Q: The target is a RelE/ParE family toxin of a type II toxin-antitoxin system from Negativicutes, possibly a single domain: MPSIRQRKKYTVNITPRAEADLERLTDWWLFEKQNPSIAEKIHNSFWDKAITLQDRAQLYRIPWDTHPELADLDYHLFTFNPKFHAVMLYRIDEVINTVHIQFVCDSRENNILSEMIEEAKKTKILKL

The starting binder is a nanobody: EVQLVESGGGLVQAGGSLRLSCVASGITFRQLFMAWYRQPPGNERDWVATIINTRTLAADSVKGRFTVSRDNAKNTLYLQMNSLEPEDTATYYCWDANNKIWGQGTLVTVSS

Where is the site?

A: On a mostly helical surface spanning target E23 to D48, with Q34 in a loop. Numbering runs sequentially along each chain, without an antibody scheme. All structures and outcomes here are computed, and none is measured. The starting nanobody has no reliable placement on the target.

Q: Does F33W+K100R bring stronger binding than the start?

A: No, predicted binding is about the same. A larger aromatic in CDR1 and another positive side chain in CDR3 leave the placement uncertain, so the start remains the best design so far.

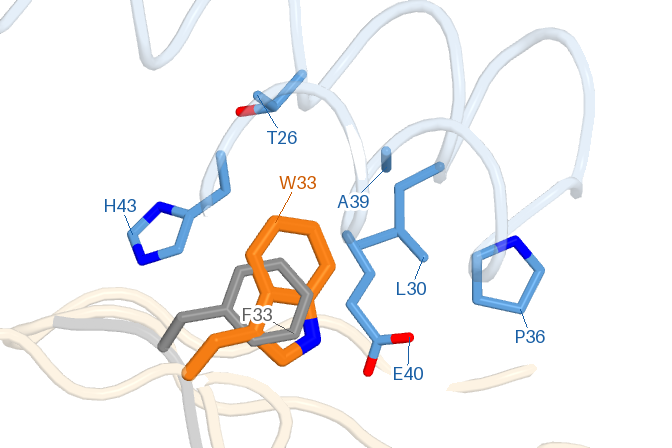
Binder F33W near target L30, A39 and H43; close-ups show old side chains gray, new ones orange and target residues blue. These views use one predicted model apiece and draw its polar contacts as dashes; some don't hold up in repeat predictions, and the text doesn't count them.

Q: Is R30H+L32F+R55M favourable?

A: No, it is predicted to be unfavourable. It removes arginines from CDR1 and CDR2, but neither version docks convincingly, so contacts cannot explain the decline.

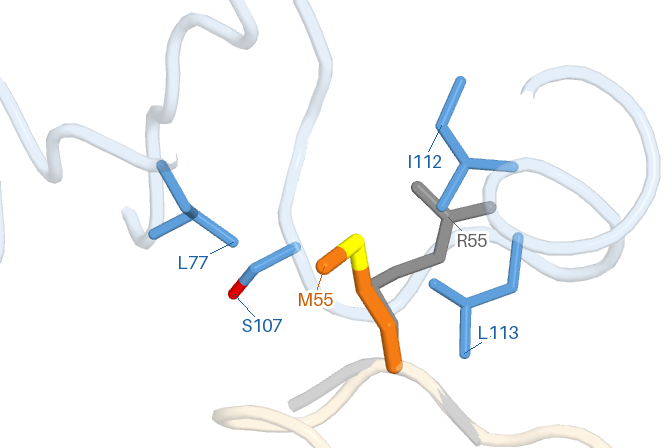
Binder R55M near target L77, I112 and L113, with the old binder superimposed on the new pose.

Q: Would you expect W95G+A97S+K100Q to destabilise the complex?

A: Yes, the model suggests so. CDR3 loses a large ring and a charge, though there is still no dependable interface to interpret.

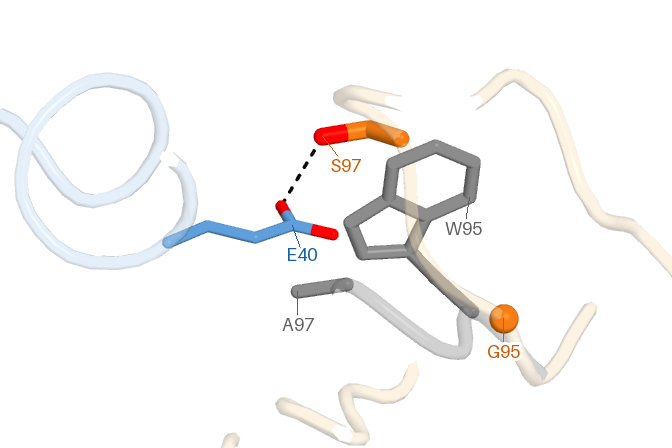
Binder A97S+W95G near target E40, with the old binder superimposed on the new pose.

Q: Does Q31L+I52R+K100R help, hurt or make no difference?

A: It helps greatly in the prediction and becomes the best design so far. A defined pose emerges. In CDR2, R52 forms a salt bridge with target D27, hydrogen-bonds to T26 and rests against L30 and F31. In CDR3, R100 lies against target N44 and pairs with D48. In CDR1, L31 only grazes target E23, H43 and W47.

Two positive side chains meeting two acidic spots plausibly fix the orientation. No substitution is isolated, though K100R brought no gain alongside F33W.

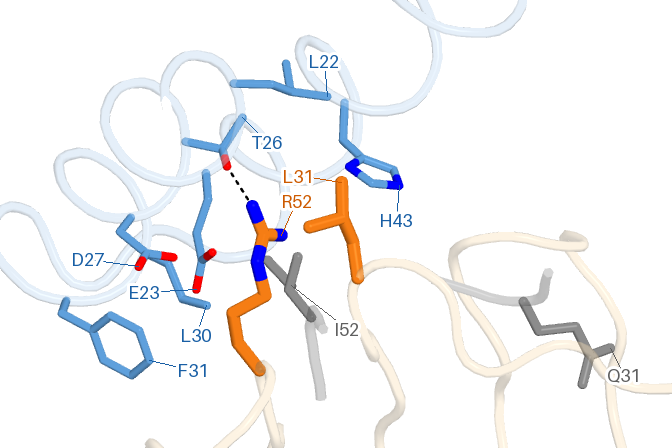
Binder I52R+Q31L near target E23, T26, D27, L30 and F31.

Q: How does N53S+R55W+R100S alter recognition of the target?

A: Predicted recognition worsens sharply, and the pose becomes unreliable. Binder N53 was hydrogen-bonded to target E23, R55 lay against F31, and R100 paired with D48. The short serines probably cannot reach those acidic partners.

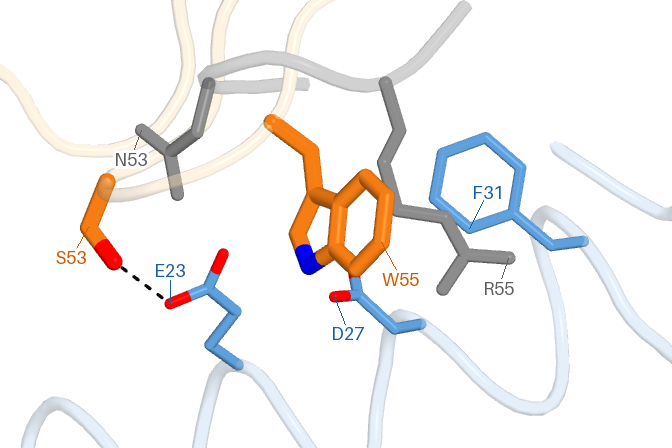
Binder R55W+N53S near target E23, D27 and F31.

Q: Does L31V+R55H+N98D strengthen binding?

A: No, computed binding gets weaker. Binder V31 loses leucine's light touch, H55 only brushes target D27 and F31, and binder R52 comes off F31. In CDR3, D98 keeps asparagine's hydrogen bond to target H43. Poorer coverage of F31 may contribute, as may extra negative charge facing an acidic site.

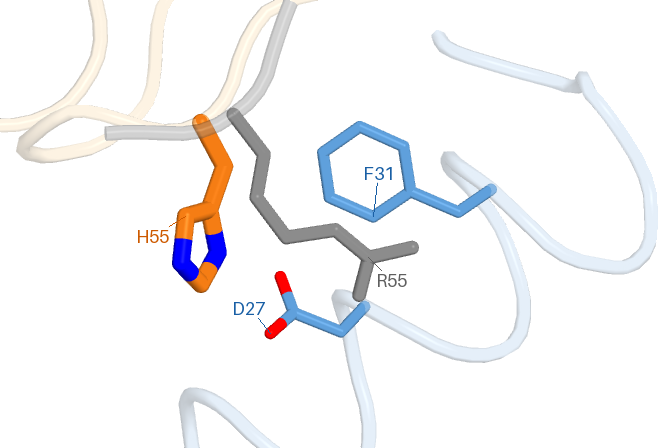
Binder R55H near target D27 and F31.

Q: Does F33W+A97Y bind more strongly than the best design so far?

A: Yes, stronger binding is predicted, and both substitutions carry forward. Binder F33 touched target A39, E40 and H43; W33 trades E40 for the hydrophobic L30. Y97 lies against target E40, as alanine did. Binder R100 gains a hydrogen bond to N44, while binder R30 loses a salt bridge with target E19. The larger rings may fill the interface better, but their shares cannot be separated.

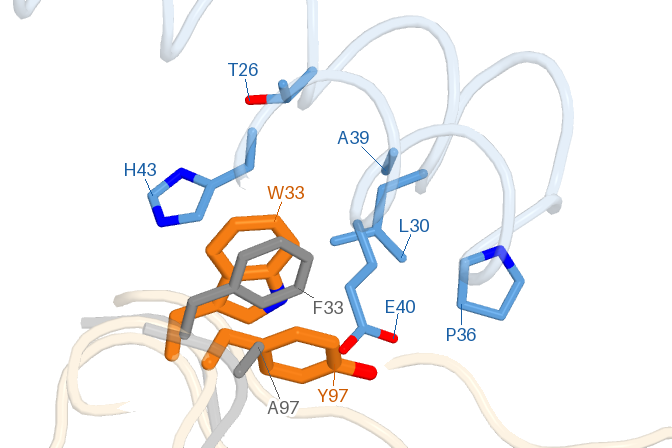
Binder F33W+A97Y near target L30, A39, E40 and H43.

Q: Is Y97F+N98T+R100S a favourable change?

A: No, it is strongly unfavourable in the model. Binder S100 gives up arginine's hold on target N44 and D48, T98 loses the hydrogen bond to H43, and W95 lets go of E40. F97 stays against E40 and adds a backbone hydrogen bond to H43. New links from binder Y37 to target E40 and binder R55 to target E32 apparently cannot compensate.

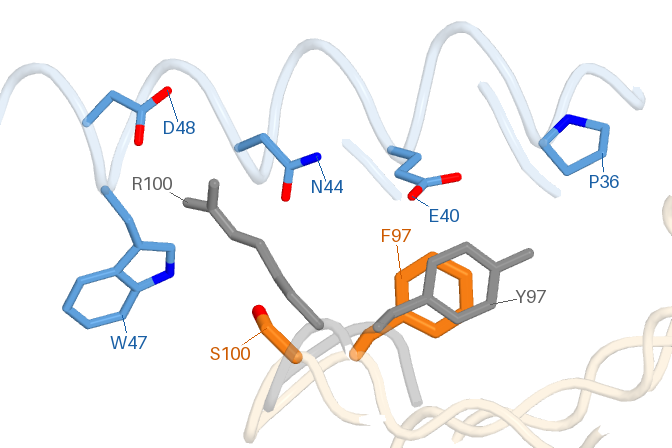
Binder Y97F+R100S near target E40, N44 and D48.

Q: Would R52Y+T56P+L57I destabilise the complex?

A: Yes, severe destabilisation is predicted, with no trustworthy pose left. Tyrosine cannot replace binder R52's salt bridge to target D27. Binder T56 only skimmed F31, but proline may distort CDR2, where L57 covered target L30, F31 and Q34.

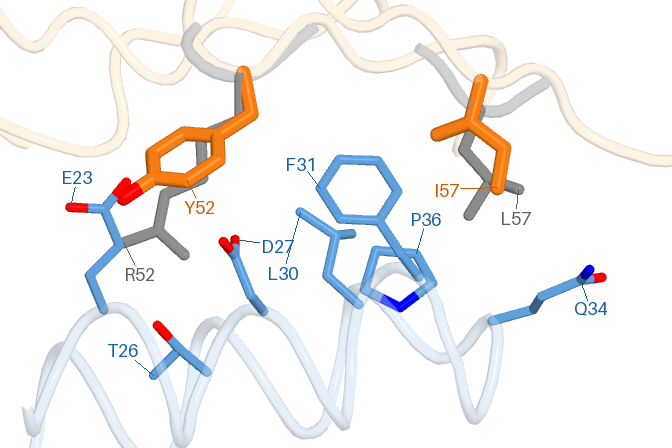
Binder R52Y+L57I near target D27, L30, F31 and Q34, superimposed on the earlier pose.

Q: How do you rate R52L+Y97H?

A: It is predicted to hurt badly, and the placement again becomes uncertain. Leucine at binder 52 could suit target L30 and F31, but offers nothing polar to T26 or D27. That is a likely cause, although replacing binder Y97 against target E40 may matter too.

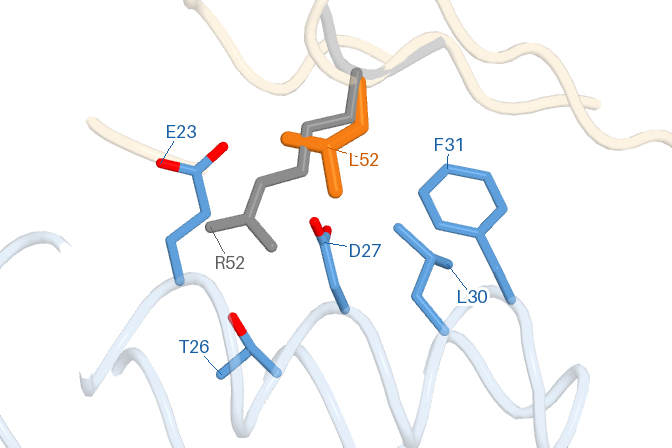
Binder R52L near target T26, D27, L30 and F31, superimposed on the earlier pose.

Q: What does L57V+Y97I+N98Q do to recognition?

A: Modelled recognition is essentially unchanged, so the best design so far stays. Binder V57 still covers target L30, F31 and Q34, and I97 still meets E40, suggesting some freedom of shape at both positions. Q98 loses the hydrogen bond to H43. Binder W95 stops leaning on target E40, while binder W33 and Y37 gain contact with it, and binder K63 hydrogen-bonds to Q34.

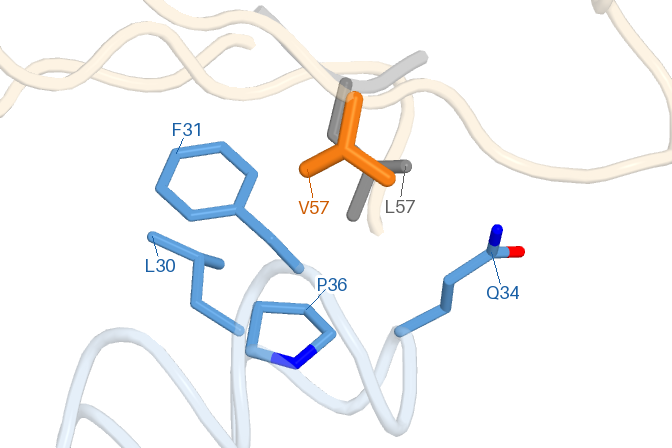
Binder L57V near target L30, F31 and Q34.

Q: Does R52K+R55N+R100K strengthen binding?

A: No, predicted binding is much weaker. Binder K52 keeps arginine's contacts with target T26, D27, L30 and F31, though not E23, and N55 still meets F31. But K100 hardly reaches N44 and D48, and binder W95 loses target E40. Charge alone seems insufficient at 100, where arginine's longer, forked side chain can make several hydrogen bonds.

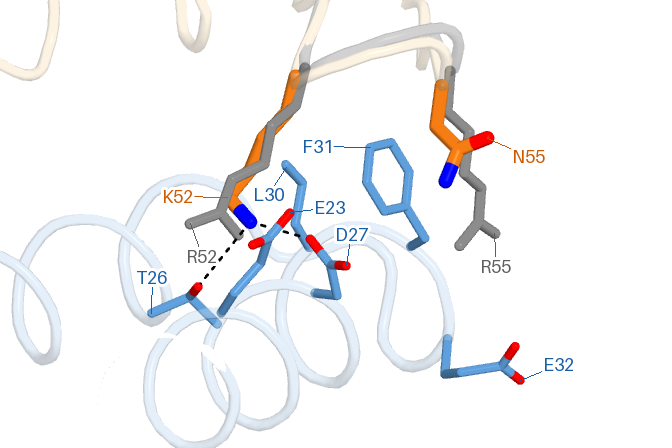
Binder R52K+R55N near target T26, D27, L30 and F31.

Q: Does N53T+R55K+Y97F bring stronger binding?

A: No, computed binding weakens greatly. Binder T53 loses asparagine's hydrogen bond to target E23, and W95 no longer rests on E40. K55 keeps F31, while F97 keeps E40 and adds a backbone hydrogen bond to H43. The E23 loss may matter, but these modest shifts do not fully explain so large a drop.

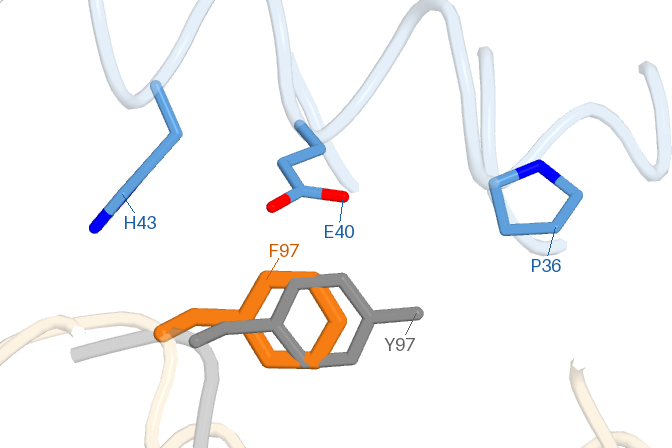
Binder Y97F near target P36, E40 and H43.

Q: Is W33Y+R52K+N98R favourable?

A: Yes, it is predicted to be favourable and becomes the best design so far. Binder K52 now forms salt bridges with both target E23 and D27, hydrogen-bonds to T26 and the E23 backbone, and still lies on L30 and F31. Elsewhere contact shrinks: binder Y33 keeps only H43, R98 merely brushes H43, and W95 stops packing against E40.

Lysine's double pairing may outweigh those losses, though it is not isolated. The result also suggests that the drop with R52K+R55N+R100K came from the other two substitutions.

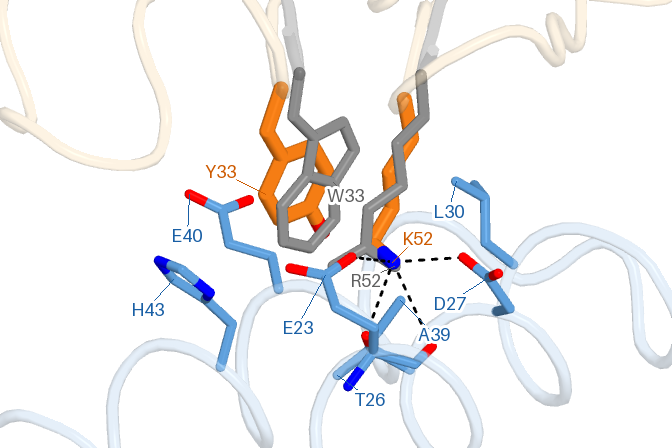
Binder R52K+W33Y near target E23, D27, L30 and H43.

Q: Would you expect K52Y+N53Y+R55N to destabilise the complex?

A: Yes, heavily, and the model finds no dependable pose. Binder K52 paired with target E23 and D27, N53 bonded to E23, and R55 by now both covered F31 and paired with E32. Removing both charges and adding two bulky rings probably undoes CDR2's fit.

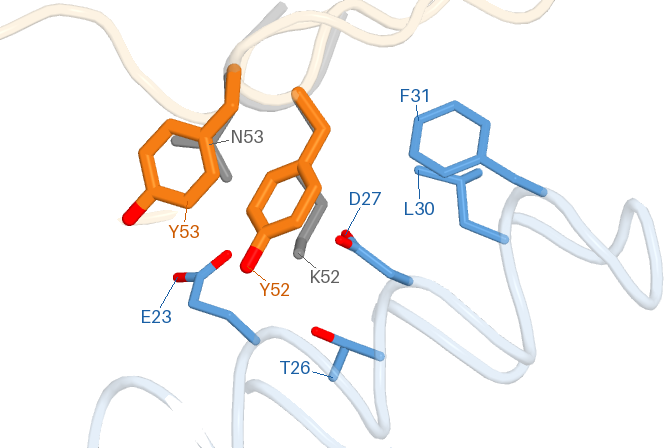
Binder K52Y+N53Y near target E23, T26 and D27, superimposed on the earlier pose.

Q: Is R55W+T56D+L57V helpful, harmful or neutral?

A: Very harmful in the prediction, with no reliable placement. Tryptophan cannot replace binder R55's salt bridge to target E32, and D56, where threonine grazed F31, adds negative charge near acidic residues. V57 was tolerated earlier, making it a less likely cause.

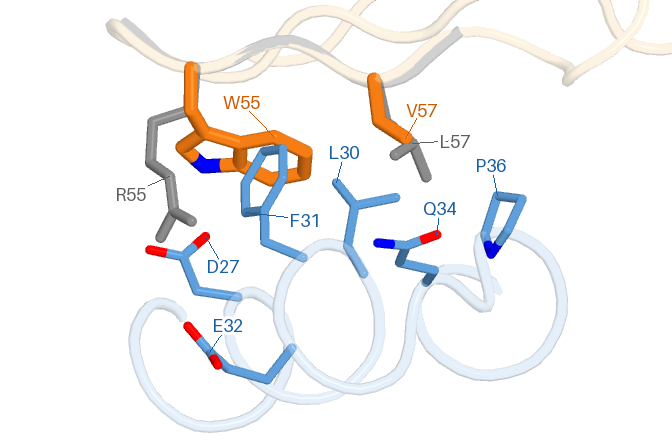
Binder R55W+L57V near target L30, F31, E32 and Q34, superimposed on the earlier pose.

Q: Which design is best overall?

A: The one carrying Q31L+F33Y+I52K+A97Y+N98R+K100R relative to the start. It has a confidently modelled interface and far better predicted binding: EVQLVESGGGLVQAGGSLRLSCVASGITFRLLYMAWYRQPPGNERDWVATIKNTRTLAADSVKGRFTVSRDNAKNTLYLQMNSLEPEDTATYYCWDYRNRIWGQGTLVTVSS

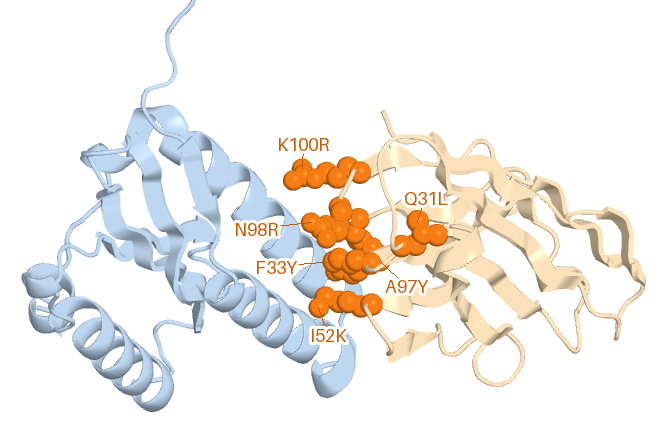
The final complex, with target pale blue, binder pale orange and side chains differing from the start as orange spheres.

Q: What does this target want from a binder?

A: The predictions favor two positive anchors: lysine or arginine at binder 52, facing target E23, T26 and D27, and arginine at binder 100, holding N44 and D48. In CDR2 they also favor N53 for target E23, R55 for F31 and E32, and an aliphatic side chain at 57 over L30, F31 and Q34.

An aromatic at binder 33 meets target H43, while W95 and a bulky residue at 97 meet E40. Binder T50 and framework W47 add packing against target L30 and P36, respectively. Binder 98 appears more tolerant.

The predictions argue against uncharged residues at binder 52, shorter ones at 100, and replacing N53 or R55, though each of these substitutions was tried only in combination with others.